The target is Avd, a diversity-generating retroelement protein from Bacillota: MTKEMTIFKKSKELIDYTFCMTDSSNRFPKKTRFTFVNRMQNLVLDIYQRLLKVNEIPIPERPELQIETISELKALLFLVELSFQQKYINSKQCEVWTGKILDVQHLTAAWLKKSK

The starting design is a 70-residue minibinder: NHVSKELEERAEKAMIKWLSLYIKALFPGEDHDKAKQAFRKYLKAFEEGDMKKAENAVEELESYIEKILQ

The site is a mostly helical surface of Avd. The binder's first helix lies against the target's hydrophobic L77, F78, F84 and L102, while its second helix meets the target's S91, K92, E95 and H106. Salt bridges join binder E12 to target K87, and binder K36 and R40 to target E95.

All structures and effects on binding here are computed estimates, not measurements. Each mutant is made from the current lead, meaning the best binder so far, and is compared with it.

## L43V and E47L

Is L43V with E47L predicted to weaken or strengthen the binder's grip? To weaken it greatly.

In the starting design, L43 on the second helix rests against the target's S91, K92 and E95, while E47 only grazes K92. The mutant cannot be placed reliably on Avd. The shorter valine may fall short of that patch, but the two substitutions cannot be judged separately. Neither is kept.

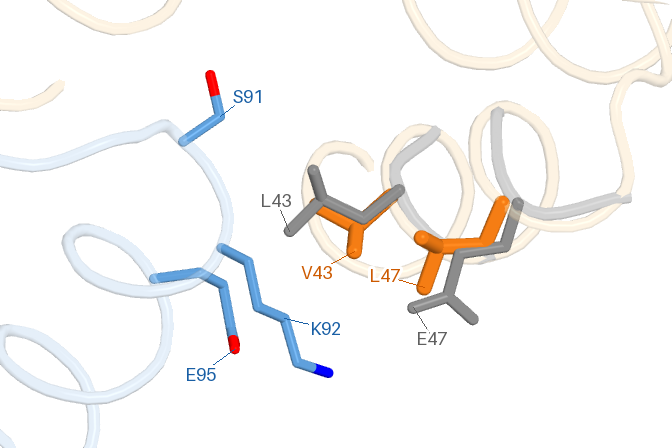
L43V and E47L laid onto the earlier design's pose, with old side chains gray, new ones orange, and target S91, K92 and E95 blue. Throughout, dashed lines are the polar contacts of just the one model drawn; the text goes by what most predictions agree on, which may be fewer bonds.

## D33N

Does D33N raise predicted binding? It doesn't; it lowers it sharply.

Binder D33 forms a hydrogen bond with target H106, and with asparagine no dependable complex emerges. The two side chains are nearly the same size, so the site probably prefers aspartate's charge or its two acceptor oxygens. D33 stays.

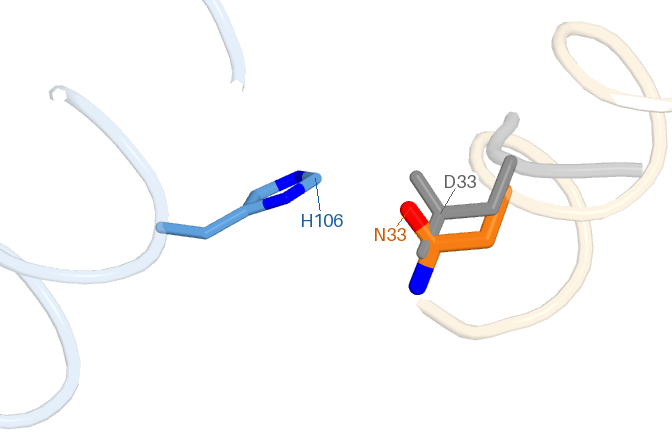
D33N beside target H106.

## L19F

Is L19F modelled as affinity-enhancing, affinity-reducing or neutral? Strongly affinity-reducing.

L19 sits in the first helix and touches the target's L77, E81 and T98. How the mutant would sit is uncertain. Phenylalanine is also hydrophobic, but its broad, rigid ring may not fit the space that leucine occupies. Leucine is retained.

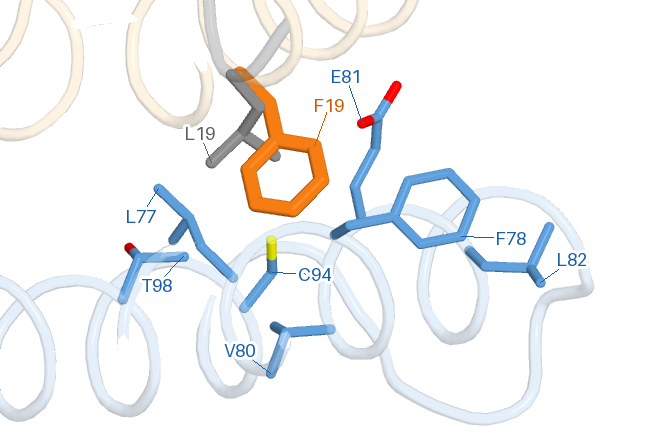
L19F laid onto the earlier design's pose, among target residues including L77, E81 and T98.

## L61M

Would L61M be expected to hurt the grip? No, it would improve it greatly.

Position 61 is on the third helix, where neither residue makes lasting contact with Avd. Elsewhere, binder M15 gains contact with target C94, while E12 loses its hydrogen bond to target S91, I16 leaves target E81, and L19 leaves target L77. Flexible methionine may let the helices settle differently, though these contacts do not explain so large a gain. This mutant becomes the current lead.

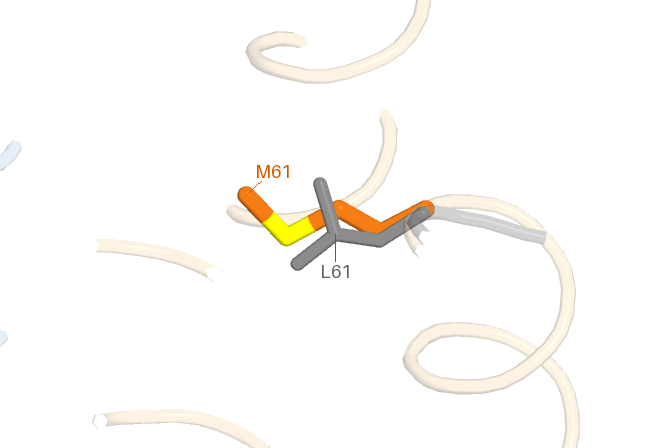
L61M, with no target residue near enough to draw.

## E12F

Does E12F loosen or tighten the modelled grip? It loosens it severely.

E12, on the first helix, lies against target F84 and pairs with target K87. Phenylalanine replaces its charged tip with a nonpolar ring, which may be uncomfortable beside lysine. With no trustworthy structure for the mutant complex, the cause remains open. The substitution is dropped.

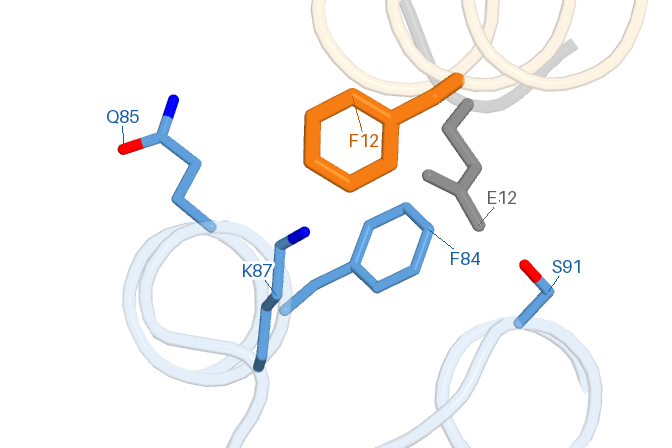
E12F near target F84, Q85, K87 and S91.

## R40N and L43W

Do R40N and L43W together raise computed binding? They don't; it falls steeply.

Binder R40 forms a salt bridge with target E95, and L43 sits against the same glutamate one turn along. The mutant finds no convincing position on Avd. Asparagine is short and neutral, and tryptophan may crowd the target's S91 and K92, so either could be responsible. Both are discarded.

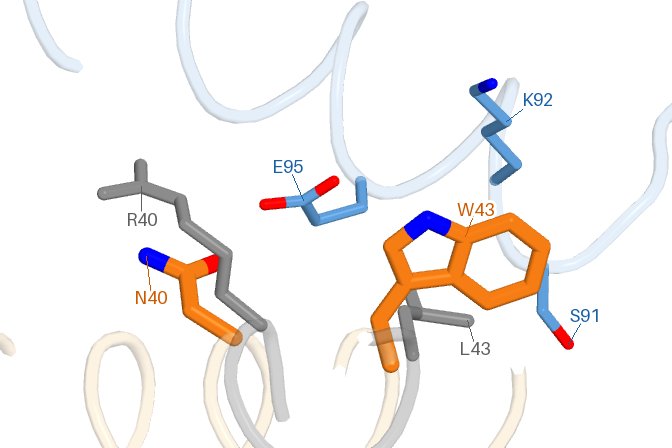
R40N and L43W facing target S91, K92 and E95.

## L19R

How would you classify the predicted effect of L19R on affinity? As a large reduction.

In the current lead, L19 touches target E81. Arginine might seem a natural partner for that glutamate, yet no reliable binding arrangement results. Taken with L19F, this suggests that the position suits a compact hydrophobic side chain. L19 stays.

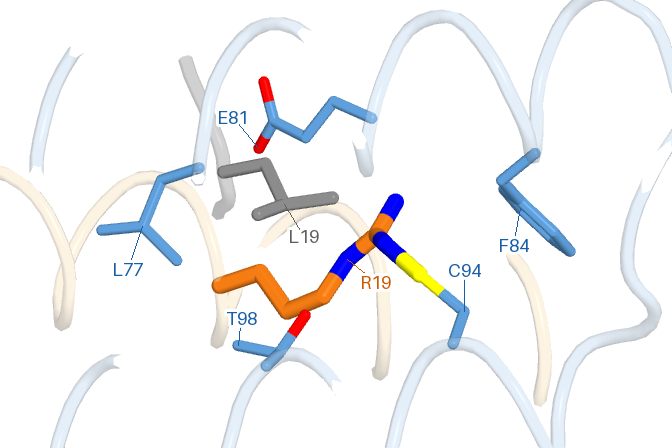
L19R among target L77, E81, F84, C94 and T98.

## I16D and R40E

Would I16D with R40E hurt the predicted grip? Yes, badly.

Binder I16 lies against the target's F84 and Q85, and R40 pairs with target E95. The mutant's contacts cannot be read with confidence. Aspartate would bring charge to an aromatic surface, and glutamate would face a like charge. Both are plausible penalties, though neither is tested alone, and the current lead stands.

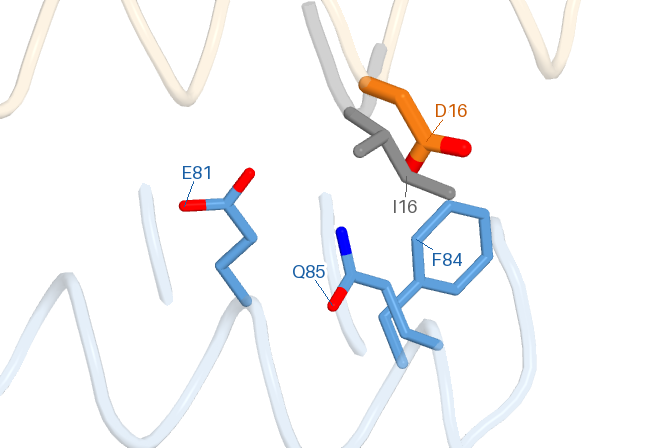
I16D near target E81, F84 and Q85.

## I23V

Is I23V expected to weaken or strengthen binding? To weaken it.

At this position in the first helix, isoleucine and valine both reach the target's L77 and F78. Valine is one carbon smaller and presumably covers that hydrophobic patch less fully, even with the same partners. Isoleucine is kept.

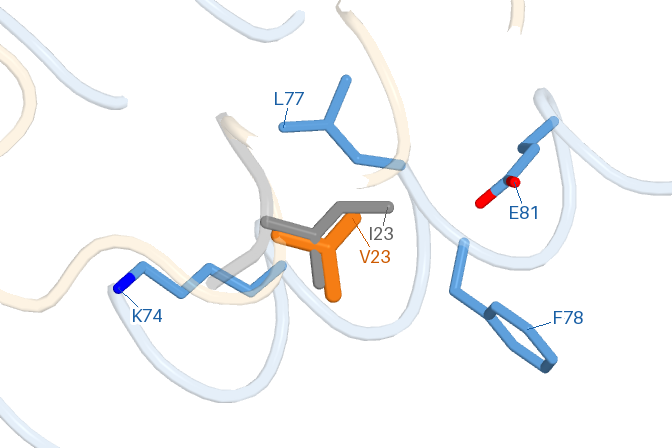
I23V with target K74, L77, F78 and E81.

## F27E and L69E

Do F27E and L69E raise predicted binding? They do.

Binder position 27 is in a loop and position 69 is on the third helix, and neither holds a contact with Avd before or after. Binder M15, however, now reaches target T98. Glutamate may suit these positions if they face water, but the contacts offer no direct explanation and cannot divide the credit. Both substitutions join L61M in the current lead.

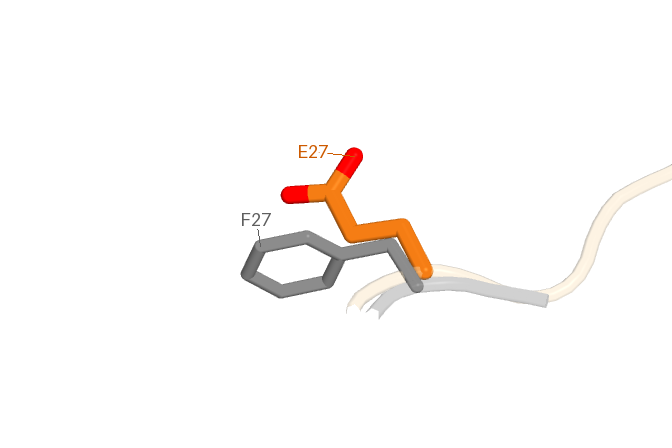
F27E, with no target residue close enough to show.

## K36F

Is K36F computed to enhance affinity, reduce it or leave it alone? To enhance it.

K36, on the second helix, forms a salt bridge with target E95, hydrogen-bonds to its backbone, and touches the target's T98 and L102. Phenylalanine gives up the polar bonds and lies across the target's E95, T98, G99 and L102. Glycine has no side chain, so G99 probably leaves a hollow that suits a ring.

Binder W18 also gains target T98 and L19 regains target L77, while F39 loses target S91. K36F is carried forward.

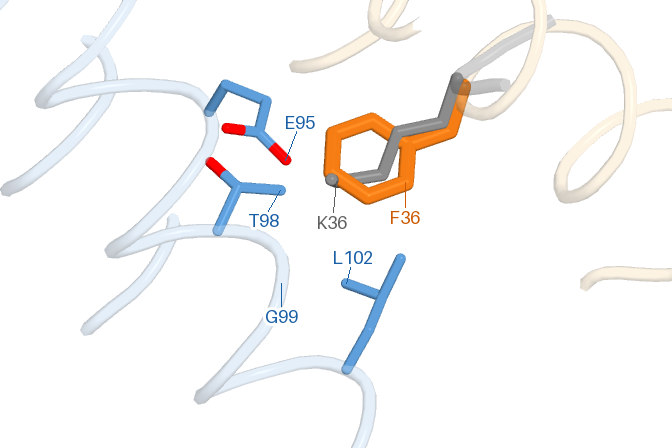
K36F against target E95, T98, G99 and L102.

## I23T and F39H

Would I23T with F39H harm the modelled grip? Yes, it would weaken it greatly.

Binder T23 still touches target L77 but loses F78. Binder H39 forms a hydrogen bond with target E95, where F39 simply rested against it, and R40 loses its salt bridge to that glutamate. Poorer hydrophobic coverage and competition for E95 could both contribute. Neither substitution is kept.

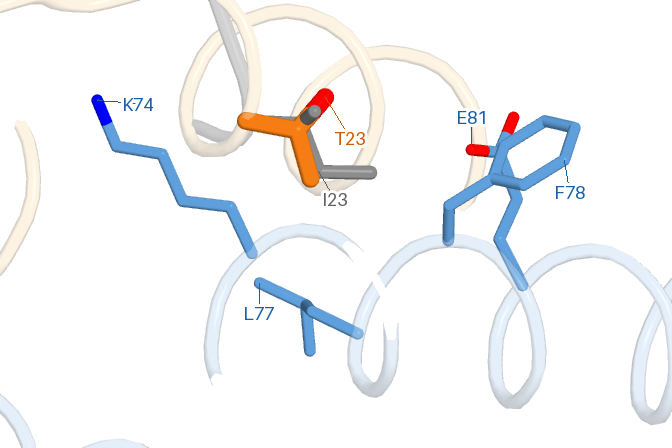
I23T with target K74, L77, F78 and E81.

## E12Y

Does E12Y weaken or strengthen the predicted grip? Neither; it is essentially unchanged.

Tyrosine loses the salt bridge to target K87 but lies against both that lysine and target F84, so the charge pair appears replaceable. Its hydroxyl may explain why it fares better than phenylalanine, although the current lead has also changed since that mutant. E12 remains.

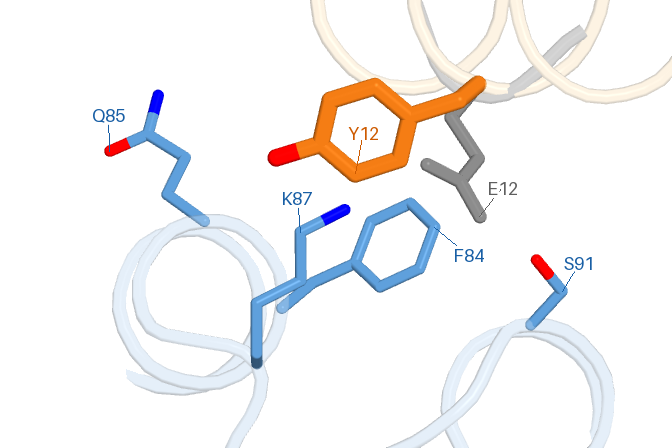
E12Y near target F84, Q85, K87 and S91.

## F36A

Does F36A increase computed binding? It doesn't; binding drops sharply.

Alanine holds none of the ring's contacts with the target's E95, T98, G99 and L102. Binder F39 regains target S91, evidently without making up the loss. This suggests that K36F helps by adding the ring, beyond merely removing lysine. F36 stays.

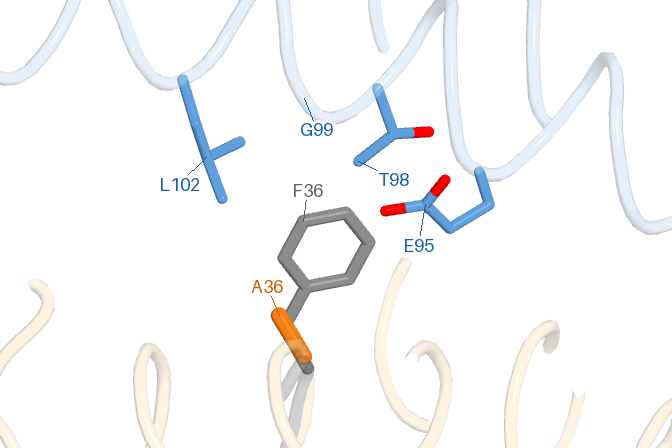
F36A opposite target E95, T98, G99 and L102.

## L26W

In the predictions, is L26W affinity-enhancing, affinity-reducing or neutral? About neutral.

Leucine and tryptophan at this loop position both only brush target K74. The added bulk apparently finds little surface to cover, and it is not adopted.

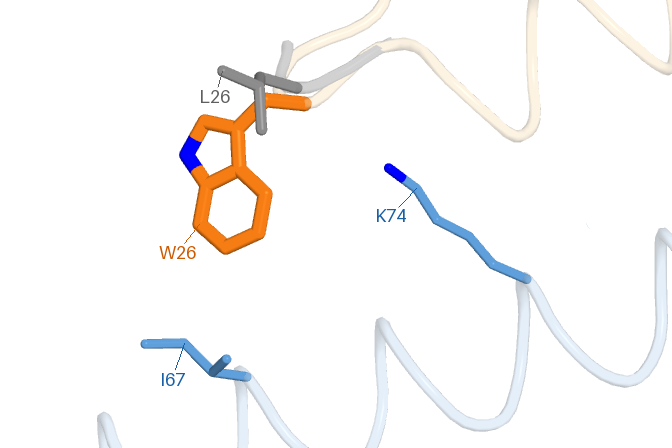
L26W near target I67 and K74.

## E47S

Would E47S hurt the grip? No, binding is expected to hold steady.

Neither glutamate nor serine at this second-helix position keeps a contact with Avd, which probably explains the tolerance. The current lead is unchanged.

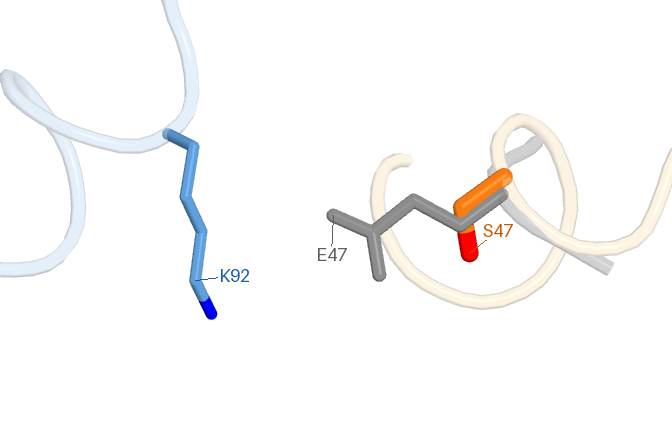
E47S near target K92.

## What Avd wants from a binder

The best design carries F27E, K36F, L61M and L69E, and is predicted to bind far better than the starting design, with a confidently modelled interface: NHVSKELEERAEKAMIKWLSLYIKALEPGEDHDKAFQAFRKYLKAFEEGDMKKAENAVEEMESYIEKIEQ

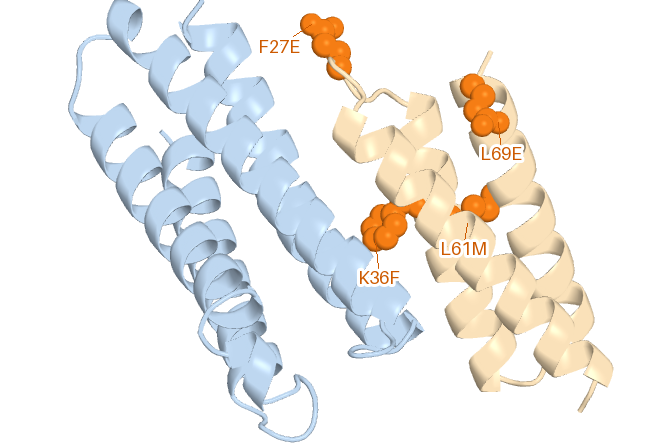
The final complex, with the target pale blue, the binder pale orange, and side chains that differ from the start as orange spheres.

The predictions favor a largely hydrophobic face on the first helix. M15 and I16 cover target F84, L19 and I23 meet target L77, and W18 and Y22 reach target L102. Size seems to matter: leucine is preferred to phenylalanine or arginine at 19, and isoleucine to valine at 23. Position 12 accepts glutamate or tyrosine beside target K87. Hydrogen bonds from Y22 to target Q105 and from the A25 backbone to target K74 complete this side, though they are untested.

On the second helix, the predictions favor an aromatic ring at 36 over target G99, and aspartate at 33 for target H106. F39, R40 and L43 surround target E95 and look worth preserving, although they are changed only in double mutants.

The substitutions to avoid, by these predictions, are those that crowd 19, shrink 23, neutralize 33, strip the ring from 36 or put phenylalanine at 12. Single substitutions at the fringe positions 26 and 47 make little difference. Positions away from the interface still deserve attention, since methionine at 61 and the pair of glutamates at 27 and 69 improve predicted binding without any lasting contact with Avd.